User: What surface does the nanobody cover on this DUF7742 domain-containing protein from Rhodobacterales?

The target: MRPVQLADLEIAARVVAAQPAPARRAMVKLLCDQADMADIYRLGCGLAHPKFGTGTLMSAAMKHPQPVKPATSEPAFLTSLALLCAHLGGITPVDM

The starting nanobody: QVQLVESGGGLVQAGDSLRLACAASGITSNPAIVGWFRQAPGKEREYIARIVVIFDITYYADSVKGRYTISRDNAKNTAYLQMNSLKPEDTANYYCAAVVPGGLHGDDLEYDYWGQGTQVTVSS

Computed backbone of the complex, before any changes:
Amino acid sequence: MRPVQLADLEIAARVVAAQPAPARRAMVKLLCDQADMADIYRLGCGLAHPKFGTGTLMSAAMKHPQPVKPATSEPAFLTSLALLCAHLGGITPVDM
Amino acid sequence: QVQLVESGGGLVQAGDSLRLACAASGITSNPAIVGWFRQAPGKEREYIARIVVIFDITYYADSVKGRYTISRDNAKNTAYLQMNSLKPEDTANYYCAAVVPGGLHGDDLEYDYWGQGTQVTVSS
Repeated sequence: MRPVQLADLEIAARVVAAQPAPARRAMVKLLCDQADMADIYRLGCGLAHPKFGTGTLMSAAMKHPQPVKPATSEPAFLTSLALLCAHLGGITPVDM
Repeated sequence: QVQLVESGGGLVQAGDSLRLACAASGITSNPAIVGWFRQAPGKEREYIARIVVIFDITYYADSVKGRYTISRDNAKNTAYLQMNSLKPEDTANYYCAAVVPGGLHGDDLEYDYWGQGTQVTVSS
């Protein structure tokens, strides 16, 4: 994927937090995999991927249903942000 | 680690055909993009072709378009460069290069791994 910025993490964490708690780890993996595929499409073909975006984590996350309002202080958002950061850092979230 | 090994180079005559292979091996043996490059003596490395493996899309430099065909074998993690109607100007050391999935990539296509090269010599 392209380098991850704070805005990517915020948008992706909101999408992950909208999932039921048992599904959040799978959603983290899915968003990162979609961003990776879109990045390969951009590098190889020079175009945005029609389903997965431009290769940024934000553009992949924006292909999913968006929450109606921000929840940045909510435990679900903070937990989802931690799951994203752990995944990107190569840390197993079970130990957190 | 991904390792790339080129094969199929050699000495041929003008008008002949030659097929190069790029075999990937290691822990991550599934490159996402495979590119071919060549370097003639005293010249800079020249881009020739690439295949976007996961989407099965190919691109060619104008210098080889219509004469060269890039392909892959889904089962072997191997990309091929078919070179037809070879000319003495095609004499060079030929390199394959690969992009692997899961890395962080900037704006430009930069290859993560490079092979050692295989020599192609085309005599008059």

Advisor: It covers a helical stretch, roughly Met37 to Cys45, along with the target's N-terminus and His49 in a loop. CDR1 and CDR2 lie against the helix, while CDR3 reaches both helix and N-terminus. Numbering runs sequentially along each chain, without an antibody scheme. All structures are predicted, and the outcomes are computed from their interfaces rather than measured.

User: How do Ile57Tyr in CDR2 and Asp107Ser in CDR3 fare together?

Advisor: The pair is predicted to weaken binding. Tyr57 adds the target's Gly44 to its Cys45 contact, but binder Tyr59 leaves Cys45. Ser107 keeps a backbone hydrogen bond to target Arg42 while giving up the salt bridge with Arg2, a plausible but unisolated cause. The start remains the working design.

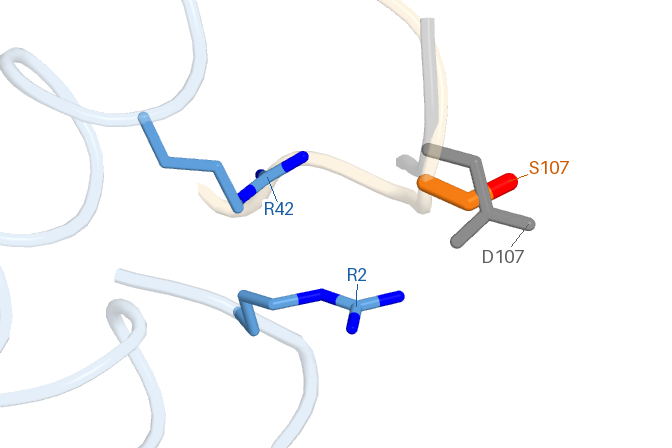
Asp107Ser near target Arg2 and Arg42, with the old side chain gray, the new one orange and target residues blue. Here and below, any dashes link polar atoms that lie close in one sampled model; the description keeps to bonds found in a majority of the models.

User: What about Arg50Ser in CDR2 with Leu104Phe in CDR3?

Advisor: The modelled interface deteriorates. Phe104 reaches beyond the target's Met1 to Val4 and Leu88, but Ser50 loses arginine's hydrogen bond to the target's Gly44 backbone. Binder Tyr59 takes up that bond, while CDR2 contacts with Cys45 fall away. Neither substitution is kept.

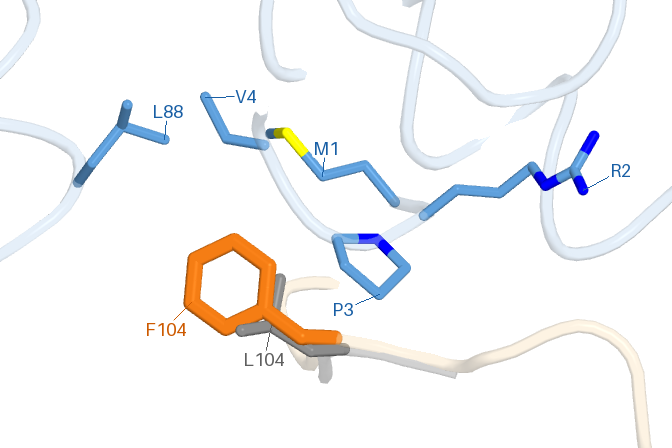
Leu104Phe beside target Met1, Arg2, Pro3, Val4 and Leu88.

User: And Val100Thr, in CDR3?

Advisor: It is computed to be favorable and joins the working design. Valine only grazes the target's Ile40, and the similarly shaped but polar threonine makes no lasting contact. Binder His105 now rests against target Asp39, while binder Val52 leaves Cys45. The benefit may be indirect, through the loop's conformation.

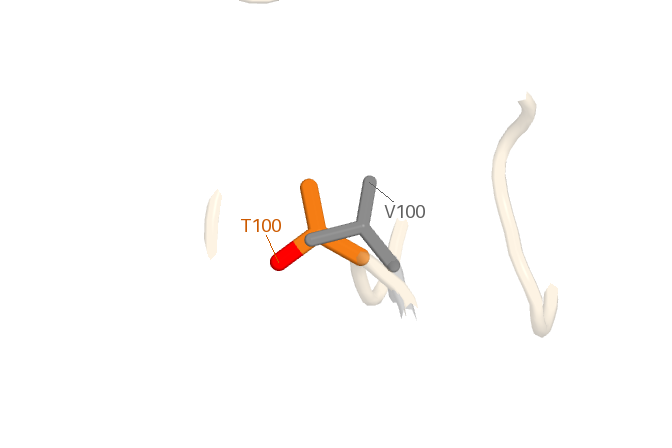
Val100Thr, with no target residue close enough to draw.

User: What does Arg50Ser do alone on that design?

Advisor: It is predicted to weaken binding sharply. The hydrogen bond to target Gly44 disappears and the nanobody adopts a different pose, with Ser50 just brushing target Leu78. Arginine's long reach to that backbone may help fix the orientation, so it stays.

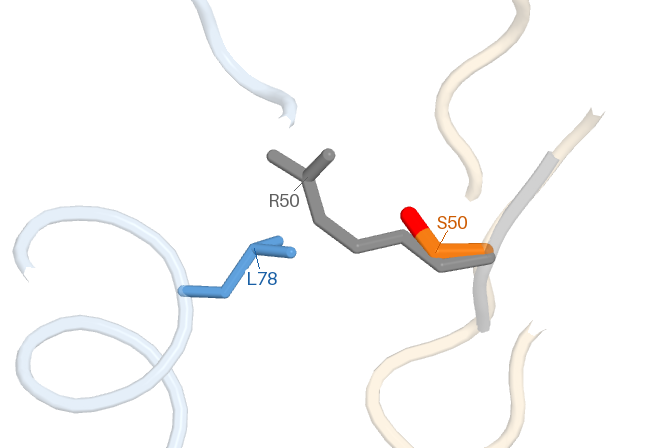
Arg50Ser near target Leu78, with the old binder laid onto the new pose.

User: How about Pro31Val and Ala32Tyr in CDR1?

Advisor: Together they are computed to be strongly unfavorable and are dropped. Position 31 has no stable contact either way, and Tyr32 meets target Ile40 as alanine does. The losses appear in CDR3, where Leu104 leaves target Met1, and His105 loses both its Met1 backbone bond and its packing against Asp39.

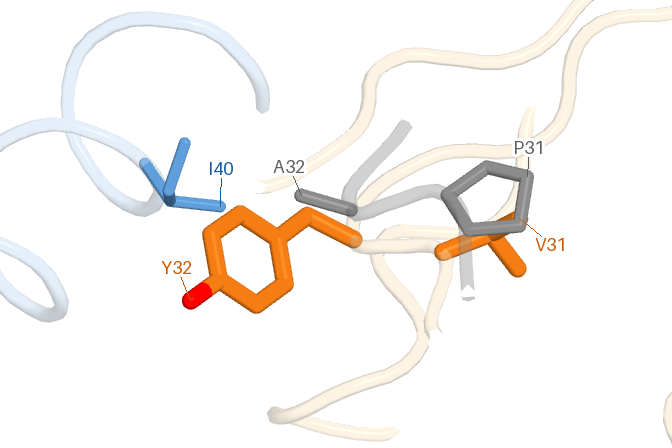
Pro31Val and Ala32Tyr with target Ile40.

User: And Ala32Tyr by itself?

Advisor: That is predicted to be harmful, though less so than the pair. Position 32 still touches target Ile40, but binder Ile33 no longer does, and binder Gly103 and His105 lose their backbone bonds to Met1. The bulky ring may shift how the nanobody sits. Alanine stays.

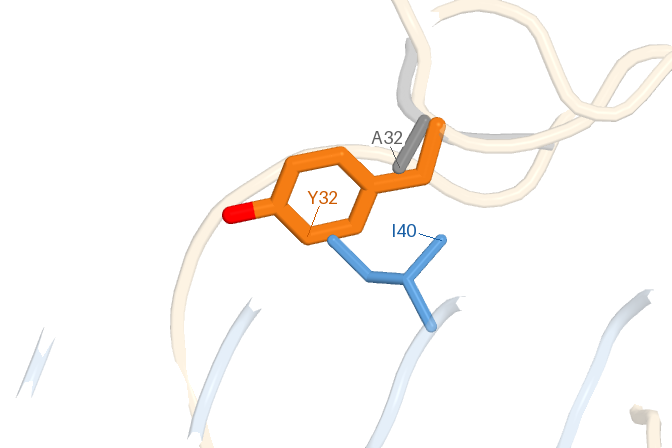
Ala32Tyr against target Ile40.

User: What happens with Gly106Thr in CDR3?

Advisor: The modelled interface deteriorates badly. Glycine's backbone hydrogen bonds to target Arg2 and Arg42, whereas threonine keeps only Arg42. Neighboring His105 also loses its backbone bond to Arg2 and its packing against Asp39. The loop may need glycine's compactness or flexibility, and it is retained.

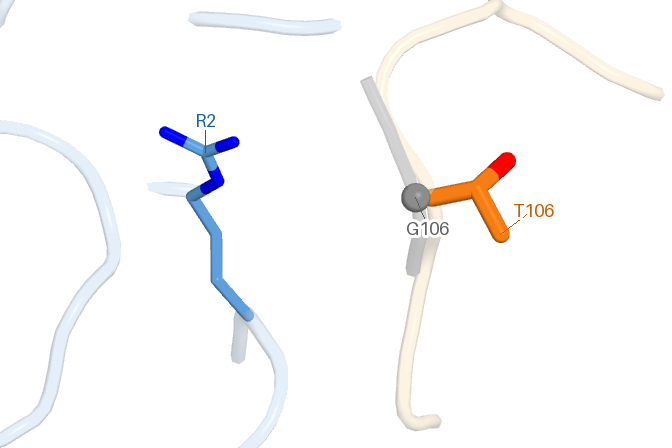
Gly106Thr beside target Arg2.

User: What about Val52Ile with Ile54Val in CDR2?

Advisor: The pair is predicted to be harmless but no help, and is not adopted. The longer Ile52 adds target Cys45 to its Gly44 contact, while the shorter Val54 loses Ile40. These could offset each other, or both could matter little.

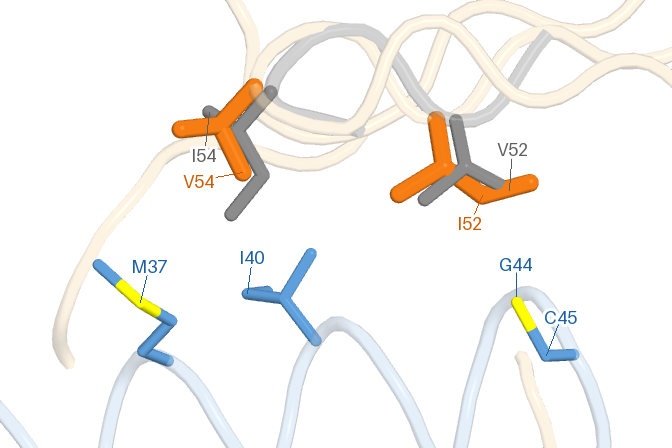
Val52Ile and Ile54Val with target Met37, Ile40, Gly44 and Cys45.

User: And Phe55Ile with Tyr59Asp, in the same loop?

Advisor: They are predicted to weaken binding greatly. Phe55 spans the target's Met37, Tyr41 and His49, but isoleucine reaches only Tyr41. Asp59 gives up tyrosine's contact with Cys45, and binder Ile54 and His105 lose contacts too. Either missing ring could be responsible, and both are kept.

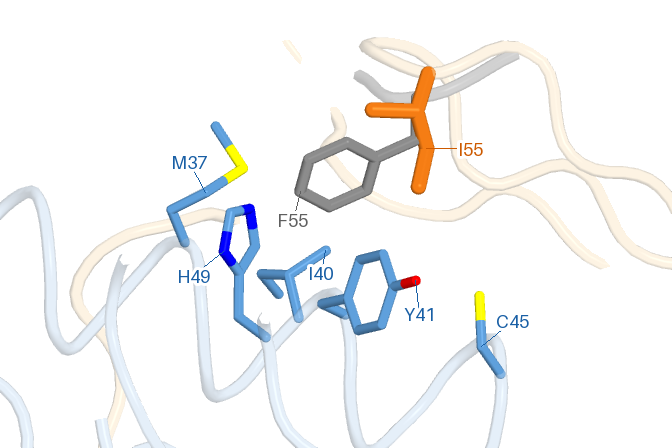
Phe55Ile among target Met37, Ile40, Tyr41, Cys45 and His49.

User: Does Val52Ile alone change anything?

Advisor: It is computed to be neutral. Isoleucine touches just target Gly44, as valine does, and binder Ile54 slips off Ile40. The extra methyl group seems tolerated without adding anything, so valine stays.

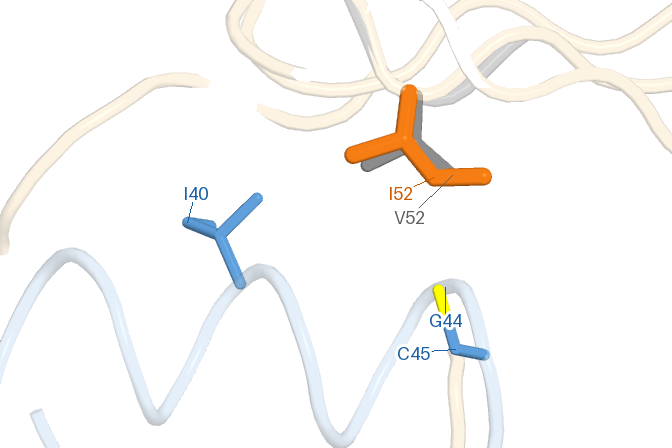
Val52Ile near target Ile40, Gly44 and Cys45.

User: How does Gly106Asp fare?

Advisor: It is computed to be unfavorable, though milder than threonine. The backbone bond to target Arg42 survives, but the one to Arg2 goes, with no salt bridge in return. Binder His105 loses the same contacts as with threonine, and Ile54 leaves target Ile40. Both replacements suggest that a side chain disturbs this turn, so glycine remains.

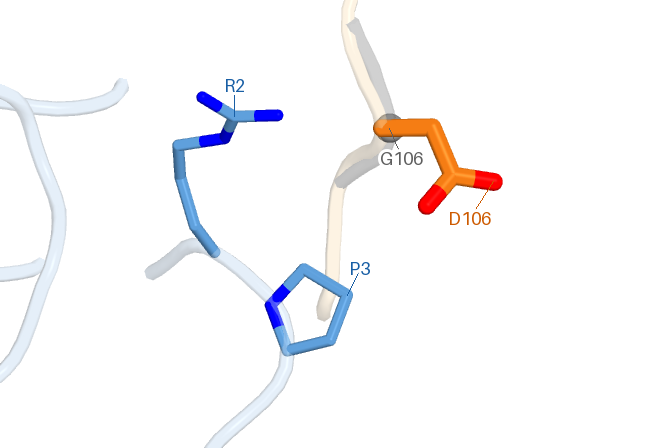
Gly106Asp beside target Arg2 and Pro3.

User: What about Thr58Lys in CDR2 with Leu104Tyr in CDR3?

Advisor: The modelled interface improves, and both enter the working design. Leucine covers target Met1 and Pro3, and tyrosine extends to Val4, although binder Ile54 loses Ile40. Position 58 has no lasting contact before or after. A broad ring on the nonpolar N-terminal residues is a plausible explanation, but the substitutions are not separated.

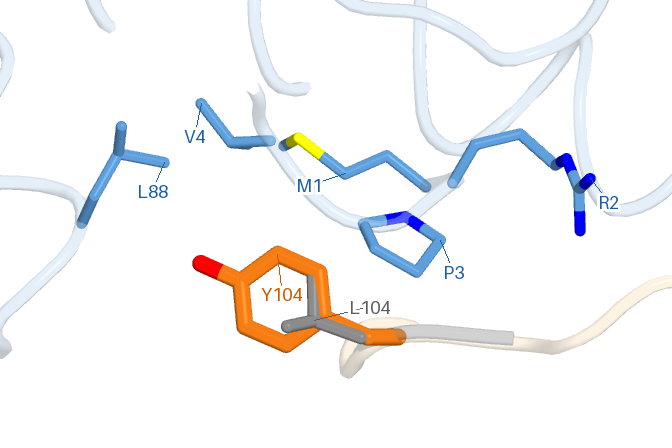
Leu104Tyr beside target Met1, Arg2, Pro3, Val4 and Leu88.

User: And Asn30Asp in CDR1?

Advisor: It is predicted to be harmless, with no gain. Neither residue holds a contact with the target, so the new charge has no evident partner. It is not carried forward.

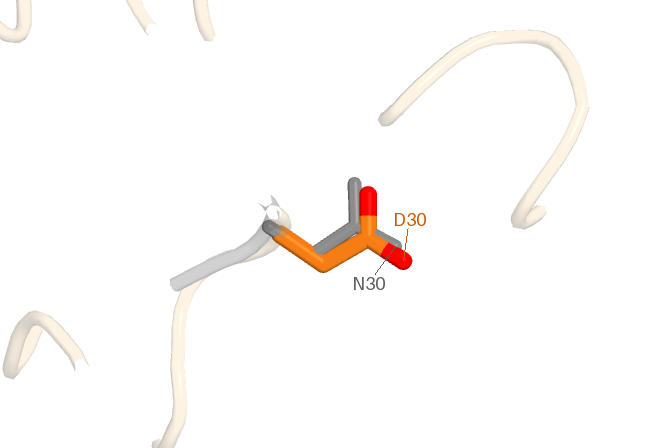
Asn30Asp, with no target residue near enough to show.

User: What does Asp108Ser do in CDR3?

Advisor: The modelled interface is essentially unchanged. Both residues only skim target Leu43, so this charge appears dispensable. The working design keeps aspartate.

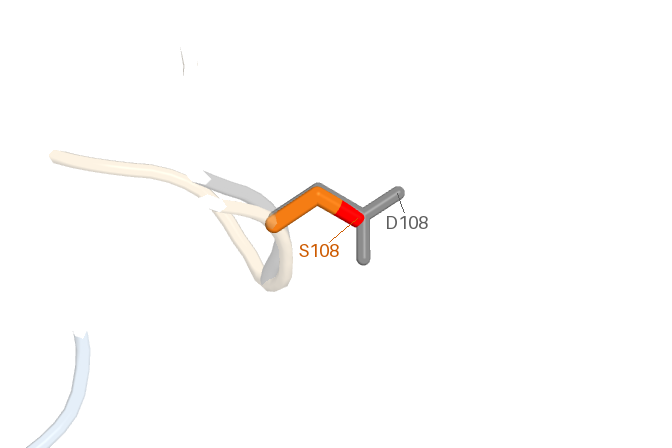
Asp108Ser, with no target residue within drawing range.

User: And combining Ala32Tyr with Asp108Ser?

Advisor: That is predicted to be very harmful and is discarded. Tyr32 keeps the contact with target Ile40, and Ser108 grazes Arg42 as well as Leu43. The earlier single substitutions cast suspicion on tyrosine, but the contacts do not explain so large a drop.

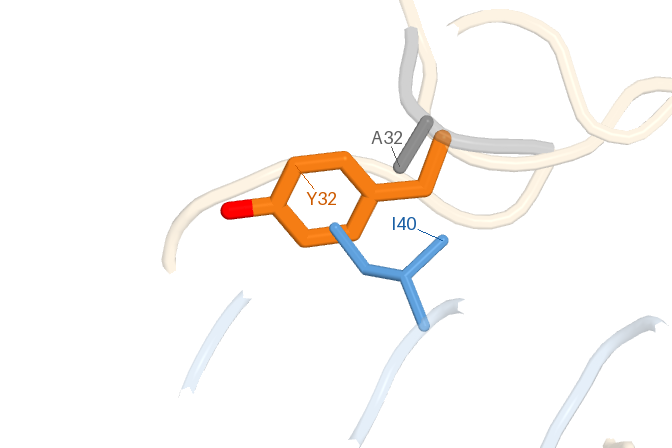
Ala32Tyr next to target Ile40.

User: How about Arg50His?

Advisor: It is computed to be strongly unfavorable. Arginine bonds to the target's Gly44 backbone, whereas the histidine variant cannot be placed reliably, leaving its contacts unknown. Histidine can donate a hydrogen bond but may be too short here. It is set aside.

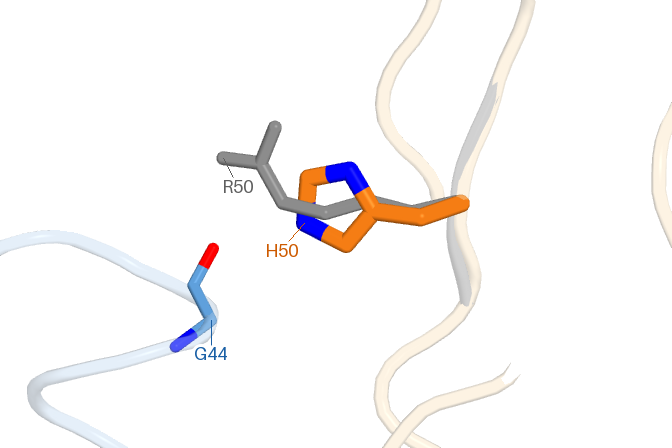
Arg50His near target Gly44, with the variant laid onto the earlier design's pose.

User: And Arg50Leu?

Advisor: It is predicted to weaken binding severely, again without a trustworthy pose. Leucine's side chain cannot hydrogen bond to target Gly44. Together with serine and histidine, this suggests the site needs both length and a donor, so arginine stays.

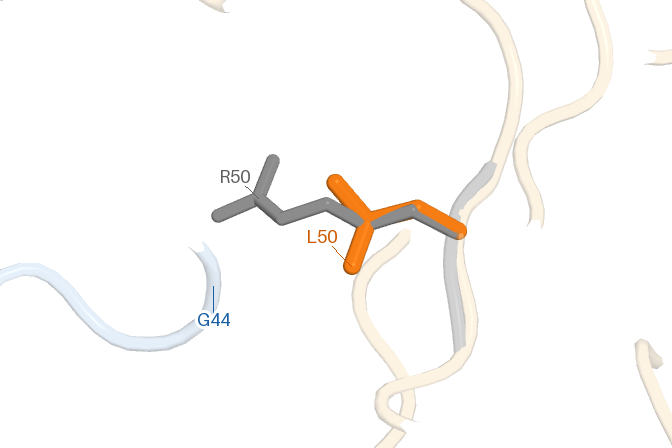
Arg50Leu near target Gly44, with the variant superposed on the earlier design's pose.

User: What comes of Phe55Lys?

Advisor: The modelled interface deteriorates drastically, and the nanobody's placement becomes uncertain. A flexible, charged lysine is probably a poor substitute for a flat ring against target Met37, Tyr41 and His49. Phenylalanine is retained.

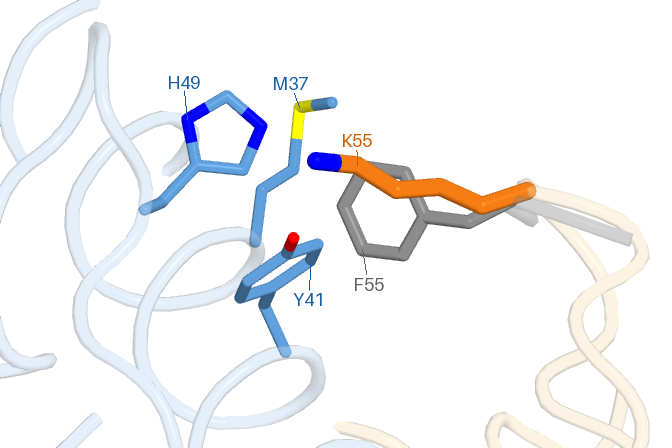
Phe55Lys with target Met37, Tyr41 and His49, the variant overlaid on the earlier design's pose.

User: What about Ala32Arg with Tyr104Leu?

Advisor: The pair is computed to be highly unfavorable and is not kept. Arg32 holds target Ile40 and gains a salt bridge with Asp36, but Leu104 keeps none of tyrosine's contacts with Met1, Pro3 and Val4. Binder Gly103 and His105 also lose their backbone bonds to Met1. Since leucine reaches Met1 in earlier designs, bulk at position 32 may contribute, though neither substitution is isolated.

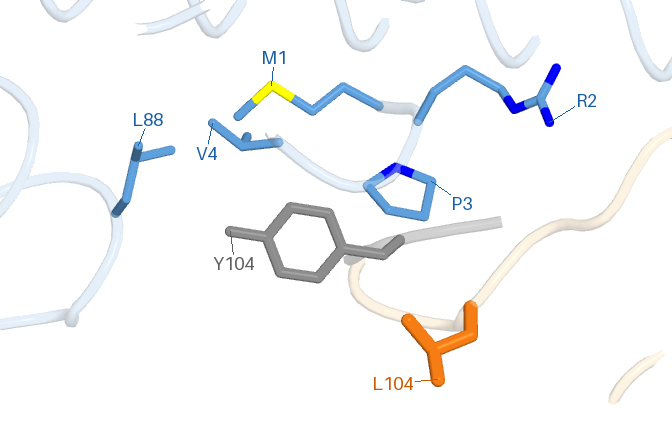
Tyr104Leu beside target Met1, Arg2, Pro3, Val4 and Leu88.

User: Which design comes out best, and what does this target want?

Advisor: The best carries Thr58Lys, Val100Thr and Leu104Tyr. It has a confidently modelled interface and is predicted to bind far better than the start.

Its sequence: QVQLVESGGGLVQAGDSLRLACAASGITSNPAIVGWFRQAPGKEREYIARIVVIFDIKYYADSVKGRYTISRDNAKNTAYLQMNSLKPEDTANYYCAAVTPGGYHGDDLEYDYWGQGTQVTVSS

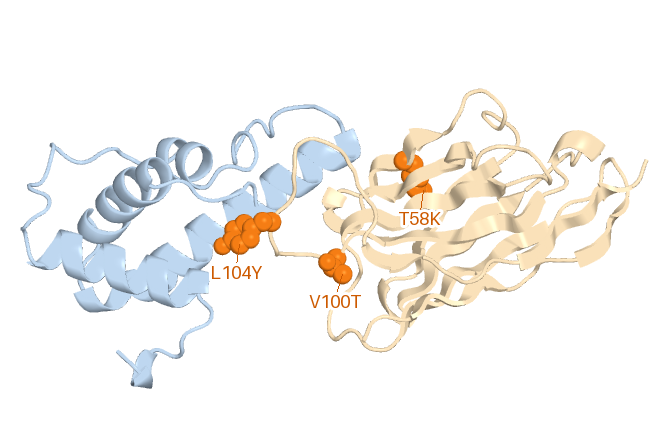
The whole final complex, with the target pale blue, the binder pale orange and side chains that differ from the start as orange spheres.

Along the target's helix, the predictions favor a long hydrogen bond donor, binder Arg50, reaching the Gly44 backbone, and an aromatic ring, binder Phe55, across Met37, Tyr41 and His49. They favor small Ala32 against target Ile40. Binder Ile33, Ile57, Tyr59 and Leu109 supply further nonpolar cover over target Ile40, Leu43 and Cys45.

At the N-terminus, they favor a CDR3 that preserves the backbone bonds from Gly103 and His105 to target Met1, with Gly106 bridging target Arg2 and Arg42. His105 also hydrogen bonds to target Asp39, and acidic Asp107 pairs with Arg2. Tyr104 covers target Met1, Pro3 and Val4, though its benefit is seen only alongside Lys58. Thr100 is favored without a direct contact.

Binder positions 30, 52, 54 and 108 tolerate the modest changes tried. The predictions argue against replacing Arg50 or Phe55, adding a side chain at 106, or putting bulk at 32, and a new contact offers little when the established ones are lost with it.